The target is a PTS sugar transporter subunit IIA from Selenomonadaceae: MKMIFVANEHLATALQESLAGYFDRPDTAAVDFCYPDHEAGTRRLAKILSEALDRNPAENFLILADTFGSTAYNETSLLLSRTGLSGRAVVVTGMNLPMAIKYYGLKDAVSLGYLHELQEDAAKESYAG

The starting design is a 63-residue minibinder: QSLRARALRAQIAVTAENMRRTRERIREVAENSDGDEQDREDIEFLQDVYRAQFAQYRRLLAQ

Predicted complex (target, then binder):
């Protein structure tokens, strides 16, 4: 599946660059959502999703987001809904480099359904504090 | 002590800013809507996000 970093401001690009220190030319994308122009970030994400599906119509998406309820999280979720891709993507919040390393190593060895279960359990506990 | 207090104030401020942006986005979708199902789903999603953000905001204030 295709791994994509989304975050407010510049965190997504920074995390993508950091991951490249641990994997040889990792196949990822990054979208920085710079307030107030959420539309530019959404357009870039839509292009990334479209290009990935052109290459592999059966592609699934693992999206790492900075934090729950950020502009990046919200706009990503809205775009997935509008494009009918919600069932082909998992959005994981609270991204950091250890998480990116773990998920990049797992993304081709596990099902989308498994990642959905991990994300749902984490979401129930992590946002509480 | 003042570093911990400043950090908590920053966490509260970030949460409040994201809440303001979520509420602003709800208004934008509602104002531009012609009432279709996708717009209603978008608003419902954002309202769910806002409720969770408000719960987090309240938890931070209680610390």
């Amino acid at each position: 599946m295709k791994m994509i970093f989304v975050a407010n401001e510049h965190l997504a690009t920074a995390l993508q660059e950091s991951l490249a220190g641990y994997f040889d030319r990792p196949d990822t994308a990054a979208v920085d959502f710079c307030y107030p122009d959420h539309e530019a970030g959404t357009r870039r994400l839509a292009k990334i999703l479209s290009e990935a599906l052109d290459r592999n119509p059966a592609e699934n998406f693992l999206i790492l987001a900075d934090t729950f309820g950020s502009t990046a999280y919200n706009e990503t979720s809205l775009l997935l809904s509008r494009t009918g891709l919600s069932g082909r993507a998992v959005v994981v919040t609270g991204m950091n480099l250890p998480m990116a390393i773990k998920y990049y190593g797992l993304k081709d060895a596990v099902s989308l359904g498994y990642l959905h279960e991990l994300q749902e359990d984490a979401a129930k506990e992590s946002y509480a504090g | 002590q003042s570093l911990r207090a400043r950090a908590l104030r920053a966490q509260i401020a970030v949460t409040a800013e994201n809440m303001r942006r979520t509420r602003e986005r709800i208004r934008e979708v509602a104002e531009n809507s012609d009432g279709d199902e996708q717009d209603r789903e978008d608003i419902e999603f954002l309202q769910d996000v806002y409720r969770a953000q408000f719960a987090q905001y309240r938890r931070l204030l209680a610390q």

The site centres on a target helix carrying Y73, N74, E75, S77, L78, S81 and R82, along with the target's Y35, H38 and F68/G69 loop. Binder helix 1 makes largely polar contacts through R21, T22, E24, R25 and E28. Helix 2 supplies the hydrophobic F45, L46 and V49, and its far end reaches target Y127 and A128.

Every structure and binding outcome here comes from prediction, with nothing measured. Substitutions are always in the binder, and "the parent" means the best design so far.

## Variant 1: Q56K, R59M

With Q56K and R59M, the design scores about level with the parent, which is kept. Q56 lay against target Y127, and R59 hydrogen-bonded to the backbone of target Y127 and A128. Neither replacement holds a contact, suggesting that this end of helix 2 contributes little.

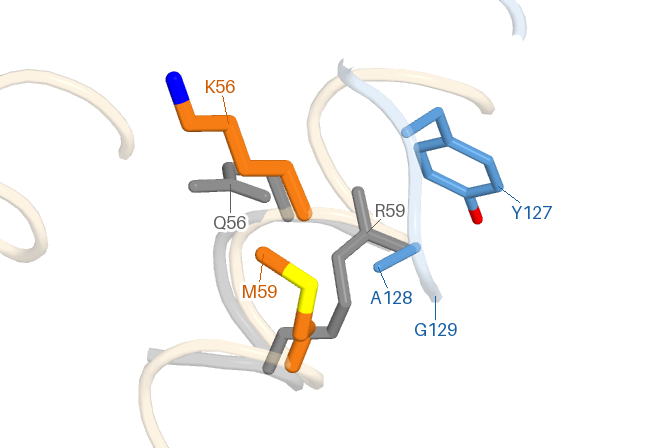
Q56K and R59M near target Y127, A128 and G129, with old side chains gray, new ones orange and target residues blue. Each close-up shows one of several predicted models, with close polar atoms joined by dashes; a bond that most other predictions lack is treated as absent in the text.

## Variant 2: E41L, A52M

E41L plus A52M leaves predicted binding essentially unchanged, and neither is kept. E41 only grazed target S81, and leucine finds no lasting partner. M52 keeps alanine's contact with target F68 but drops target Y127, so the added hydrophobic bulk reaches nothing new.

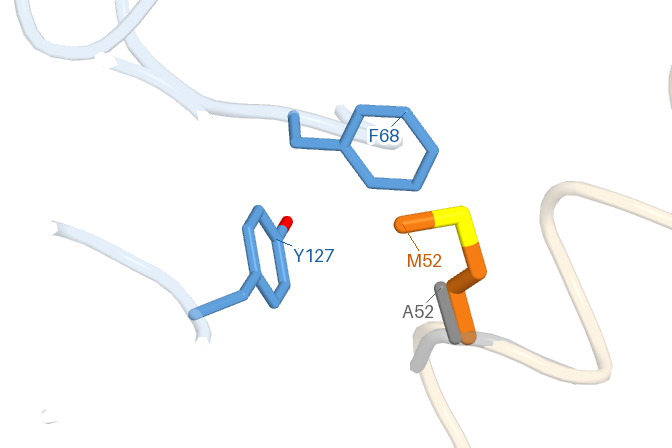
A52M beside target F68 and Y127.

## Variant 3: E28Y, L46R

The pair E28Y and L46R is predicted to destabilize the complex severely. E28 hydrogen-bonded to target H38, while L46 sat against target N74 and L78. The variant cannot be placed reliably, so its contacts are unknown. Forcing a charge against target L78 is plausibly costly, though either substitution could be responsible.

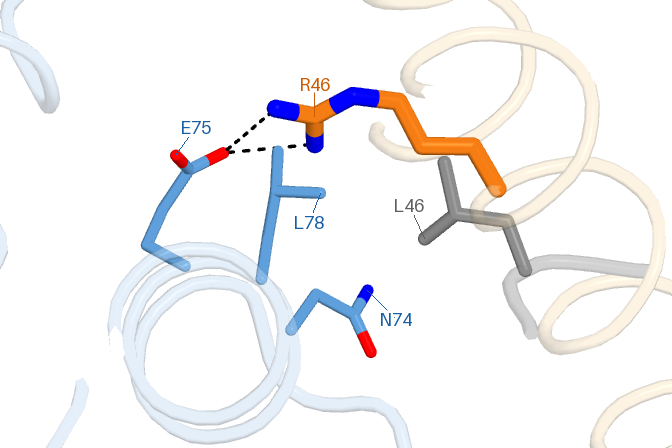
L46R with target N74, E75 and L78.

## Variant 4: Q38E, F45N

Combining Q38E with F45N is predicted to diminish binding. Position 38 trades a hydrogen bond to target S81 for a salt bridge with target R82. F45 covered target Y73, S77 and L78, whereas the small, polar asparagine only brushes target L78 and S81. The lost aromatic surface probably outweighs the new charge pair.

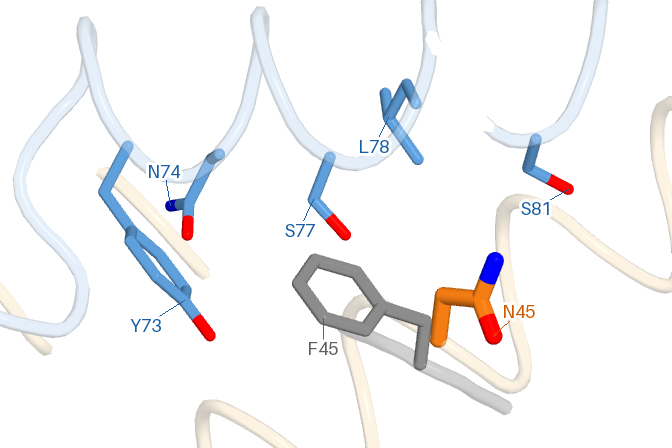
F45N among target Y73, N74, S77, L78 and S81.

## Variant 5: R25Y, R59M

The design carrying R25Y and R59M scores far below the parent. R25 rested against target H38 and formed a salt bridge with target E75, which neutral tyrosine cannot do. No dependable binding mode emerges, but giving up R59's backbone hydrogen bonds was tolerated in variant 1, so suspicion falls on R25Y.

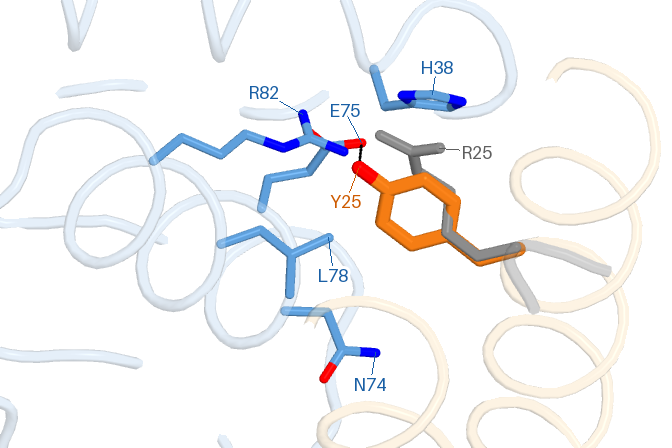
R25Y with target H38, E75, L78 and R82.

## Variant 6: R25F, D42E

R25F with D42E is predicted to bind much worse. Phenylalanine removes the charge that paired with target E75, and glutamate lengthens a side chain that fitted against target L78. The new arrangement is too uncertain to show which matters more.

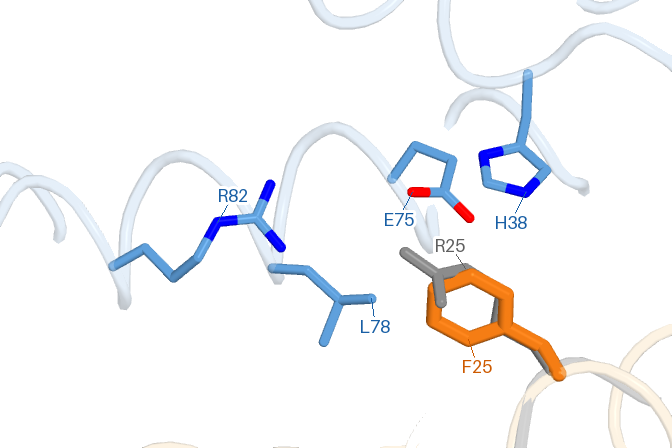
R25F laid onto the parent's pose, near target H38, E75, L78 and R82.

## Variant 7: R25F, L46E

Pairing R25F with L46E sharply diminishes predicted binding. Besides removing the salt bridge to target E75, it puts a carboxylate where leucine met target N74 and L78. Burying an unpaired charge is generally unfavorable, although there is no trustworthy model here to confirm that explanation.

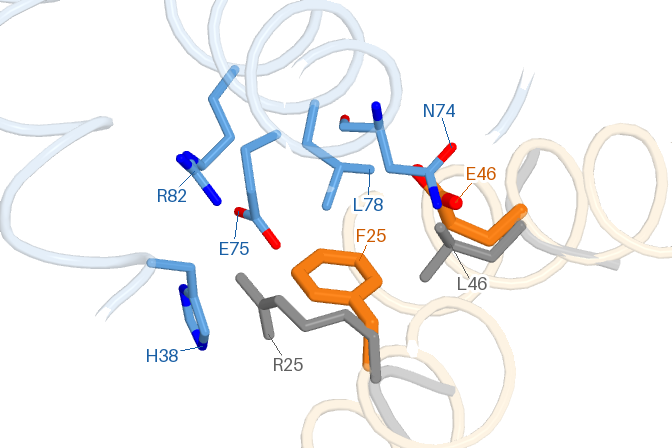
R25F and L46E overlaid on the parent's pose, with target H38, N74, E75 and L78.

## Variant 8: Q53Y, R59F

Q53Y and R59F together score far below the parent. Q53 hydrogen-bonded to the backbone of target G69; tyrosine bonds to that of target F68 instead and lies against both residues. F59 loses arginine's hold on target Y127 and A128. These contacts do not explain so large a drop.

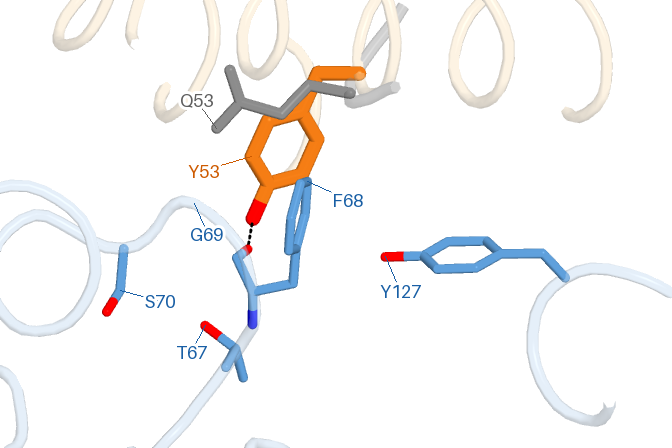
Q53Y at target T67, F68, G69 and S70.

## Variant 9: L46I, V49T

A large destabilization is predicted for L46I with V49T, and the binder's placement becomes uncertain. L46 contacted target N74 and L78, and V49 contacted target F68. Isoleucine moves a branch toward the backbone, and threonine swaps a methyl for a hydroxyl. Such modest changes suggest a patch sensitive to shape, polarity or both.

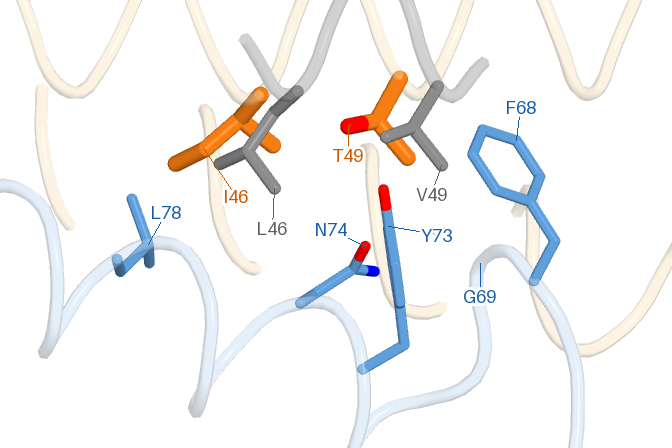
L46I and V49T with target F68, Y73, N74 and L78.

## Variant 10: E28N, D42Q

With E28N and D42Q, the design is expected to bind far worse. Two acids become neutral amides: one had hydrogen-bonded to target H38, the other leaned on target L78. Shorter reach at 28 or lost negative charge could matter, but the model gives no reliable new contacts.

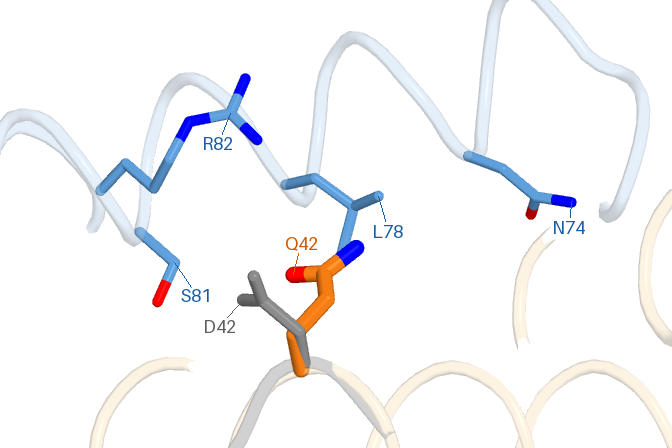
D42Q superimposed on the parent's pose, near target N74, L78, S81 and R82.

## Variant 11: R21H, R25S

R21H plus R25S scores below the parent. Position 21 leaves target Y35 to hydrogen-bond with target T71, while the short S25 hardly reaches target E75. The bonds from E24 to target Y35 and E28 to target H38 also disappear, so one new bond apparently cannot replace helix 1's polar network.

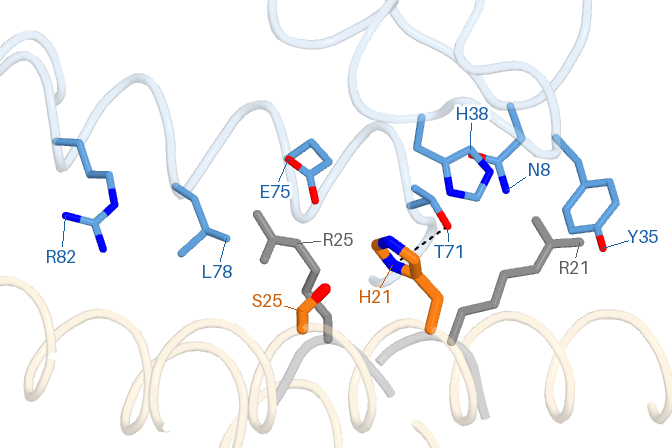
R21H and R25S with target Y35, H38, T71 and E75.

## Variant 12: V49H, A52M

Introducing V49H and A52M is predicted to destabilize the complex greatly. Both original residues touched target F68, and the variant has no well-defined placement. Because A52M was tolerated in variant 2, the likelier cause is a larger, polar histidine in valine's hydrophobic spot.

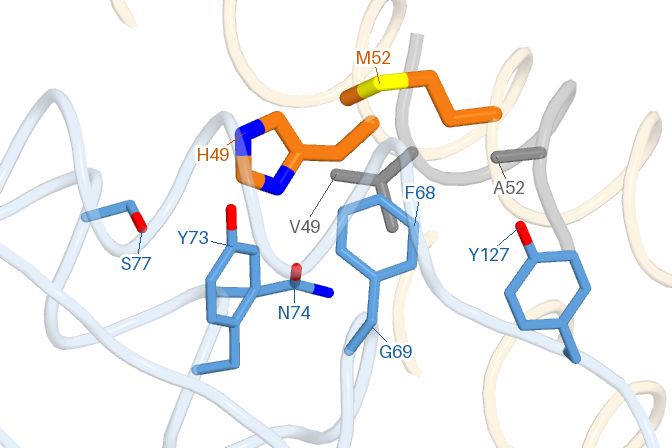
V49H and A52M around target F68, Y73 and Y127.

## Variant 13: R21D, E28K

The charge reversals R21D and E28K put the score far below the parent's. D21 hydrogen-bonds to target T71 in place of arginine's contact with target Y35, and K28 loses the bond to target H38. The binder shifts, also separating E24 from target Y35 and R25 from target H38. The net charge is unchanged, so where each side chain sits appears to matter.

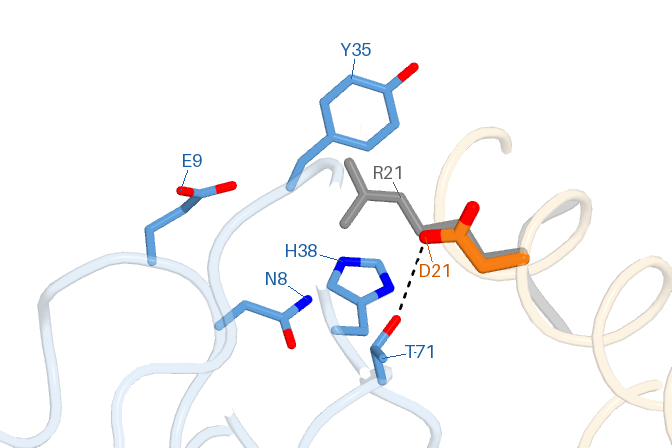
R21D near target N8, E9, Y35, H38 and T71.

## Variant 14: R21F, F45L

R21F together with F45L is predicted to bind worse. F21 preserves the contact with target Y35, but of target Y73, S77 and L78, L45 retains only S77. Read alongside F45N, this suggests that position 45 needs a ring's breadth as well as hydrophobicity, though neither substitution was tested alone.

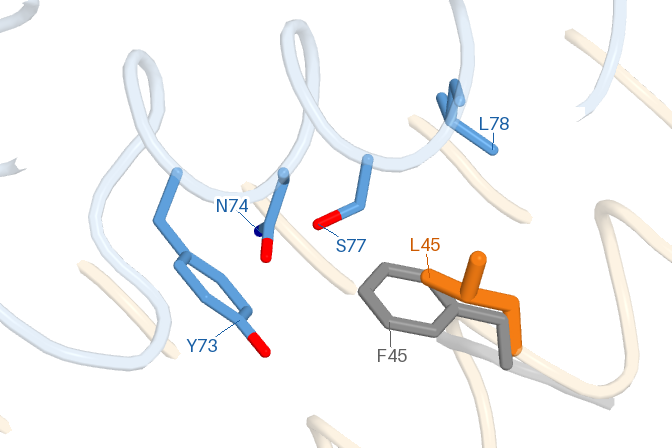
F45L facing target Y73, N74, S77 and L78.

## Variant 15: T22I, Q56E

Combining T22I with Q56E is predicted to stabilize the complex, and this becomes the parent. I22 gives up threonine's hydrogen bond to target N74 and only skims target G69 and N74. E56 lets go of target Y127.

Elsewhere, N18 and Q53 settle against target G69, though Q53 loses its hydrogen bond there. F45 takes over from L46 at target N74, and R59 no longer rests on target A128. A better fit around the loop may explain the gain, but neither substitution can be credited alone.

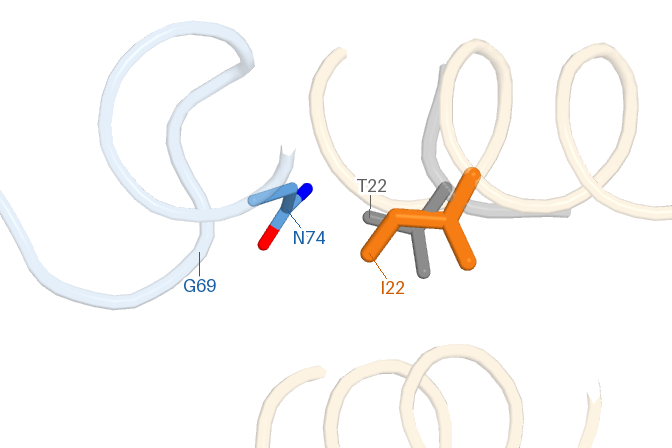
T22I beside target G69 and N74.

## Variant 16: Q11K, A52K

Adding Q11K and A52K is predicted to boost binding, and both are carried forward. Position 11 has no persistent target contact before or after. K52 touches target F68 as alanine did, and L46 regains target N74. Lysine's methylenes may cover the ring while its charge stays solvated, but the contacts leave the cause open.

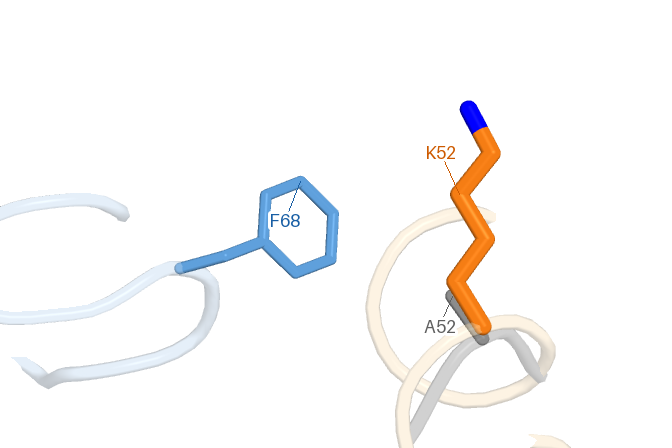
A52K next to target F68.

## Variant 17: R20K, R25N

R20K with R25N scores far below the new parent. There, R20 hydrogen-bonds to target Y35, which lysine only grazes. N25 manages a hydrogen bond to target E75 but loses the salt bridge and the contact with target H38. A neutral hydrogen bond seems a poor replacement for arginine's charge and reach.

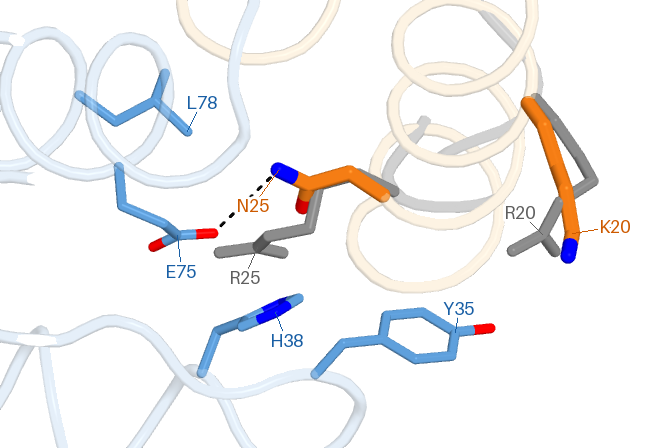
R20K and R25N with target Y35, H38, E75 and L78.

## Variant 18: N18S, E24L

Predicted binding diminishes with N18S and E24L. S18 replaces asparagine's packing against target G69 with a backbone hydrogen bond, while Q53 loses its contact there. Leucine cannot reproduce E24's hydrogen bond to target Y35 and scarcely meets that residue. Either loss could account for the result.

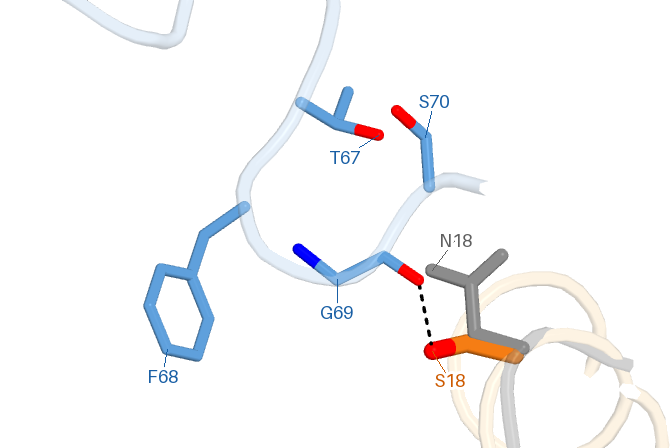
N18S by target T67, F68, G69 and S70.

## Variant 19: R25L, E28S

The combination of R25L and E28S is predicted to bind much worse. L25 finds target L78 in place of target H38 and E75, S28 loses the bond to target H38, and E24 releases target Y35. One hydrophobic contact apparently does not repay those polar losses.

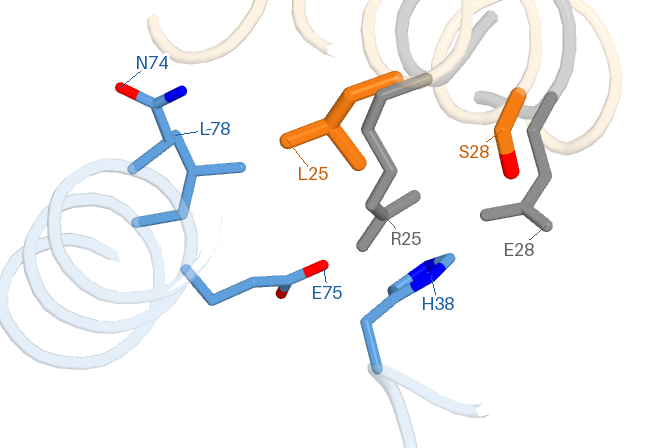
R25L and E28S with target H38, N74, E75 and L78.

## What the predictions favor

The best design is variant 16, which carries Q11K, T22I, A52K and Q56E and scores far above the start, with a confidently modelled interface.

Its sequence is: QSLRARALRAKIAVTAENMRRIRERIREVAENSDGDEQDREDIEFLQDVYRKQFAEYRRLLAQ

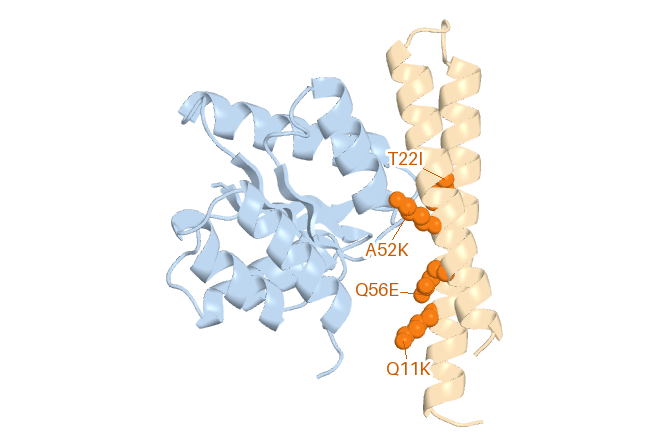
The final complex, with the target pale blue, the binder pale orange and the side chains changed from the start as orange spheres.

On helix 1, the predictions favor long, charged side chains: R25 pairing with target E75, E28 bonding to target H38, and R20, R21 and E24 around target Y35. The case is strongest for R25, since every variant replacing it scores lower, whether the replacement is aromatic, aliphatic or polar.

On helix 2, they favor an aromatic F45 across target Y73, S77 and L78, leucine at 46 against target N74 and L78, and a small hydrophobic V49 on target F68. In the final model, binder D39 and D42 form salt bridges with target R82, while binder N18 and Q53 meet target G69.

Positions 52, 56 and 59 accept some change, and contacts with target Y127 and A128 look dispensable. All substitutions came in pairs, so these preferences are inferences. They argue against shrinking F45, adding polarity at 46 or 49, or removing the charges at 25 and 28.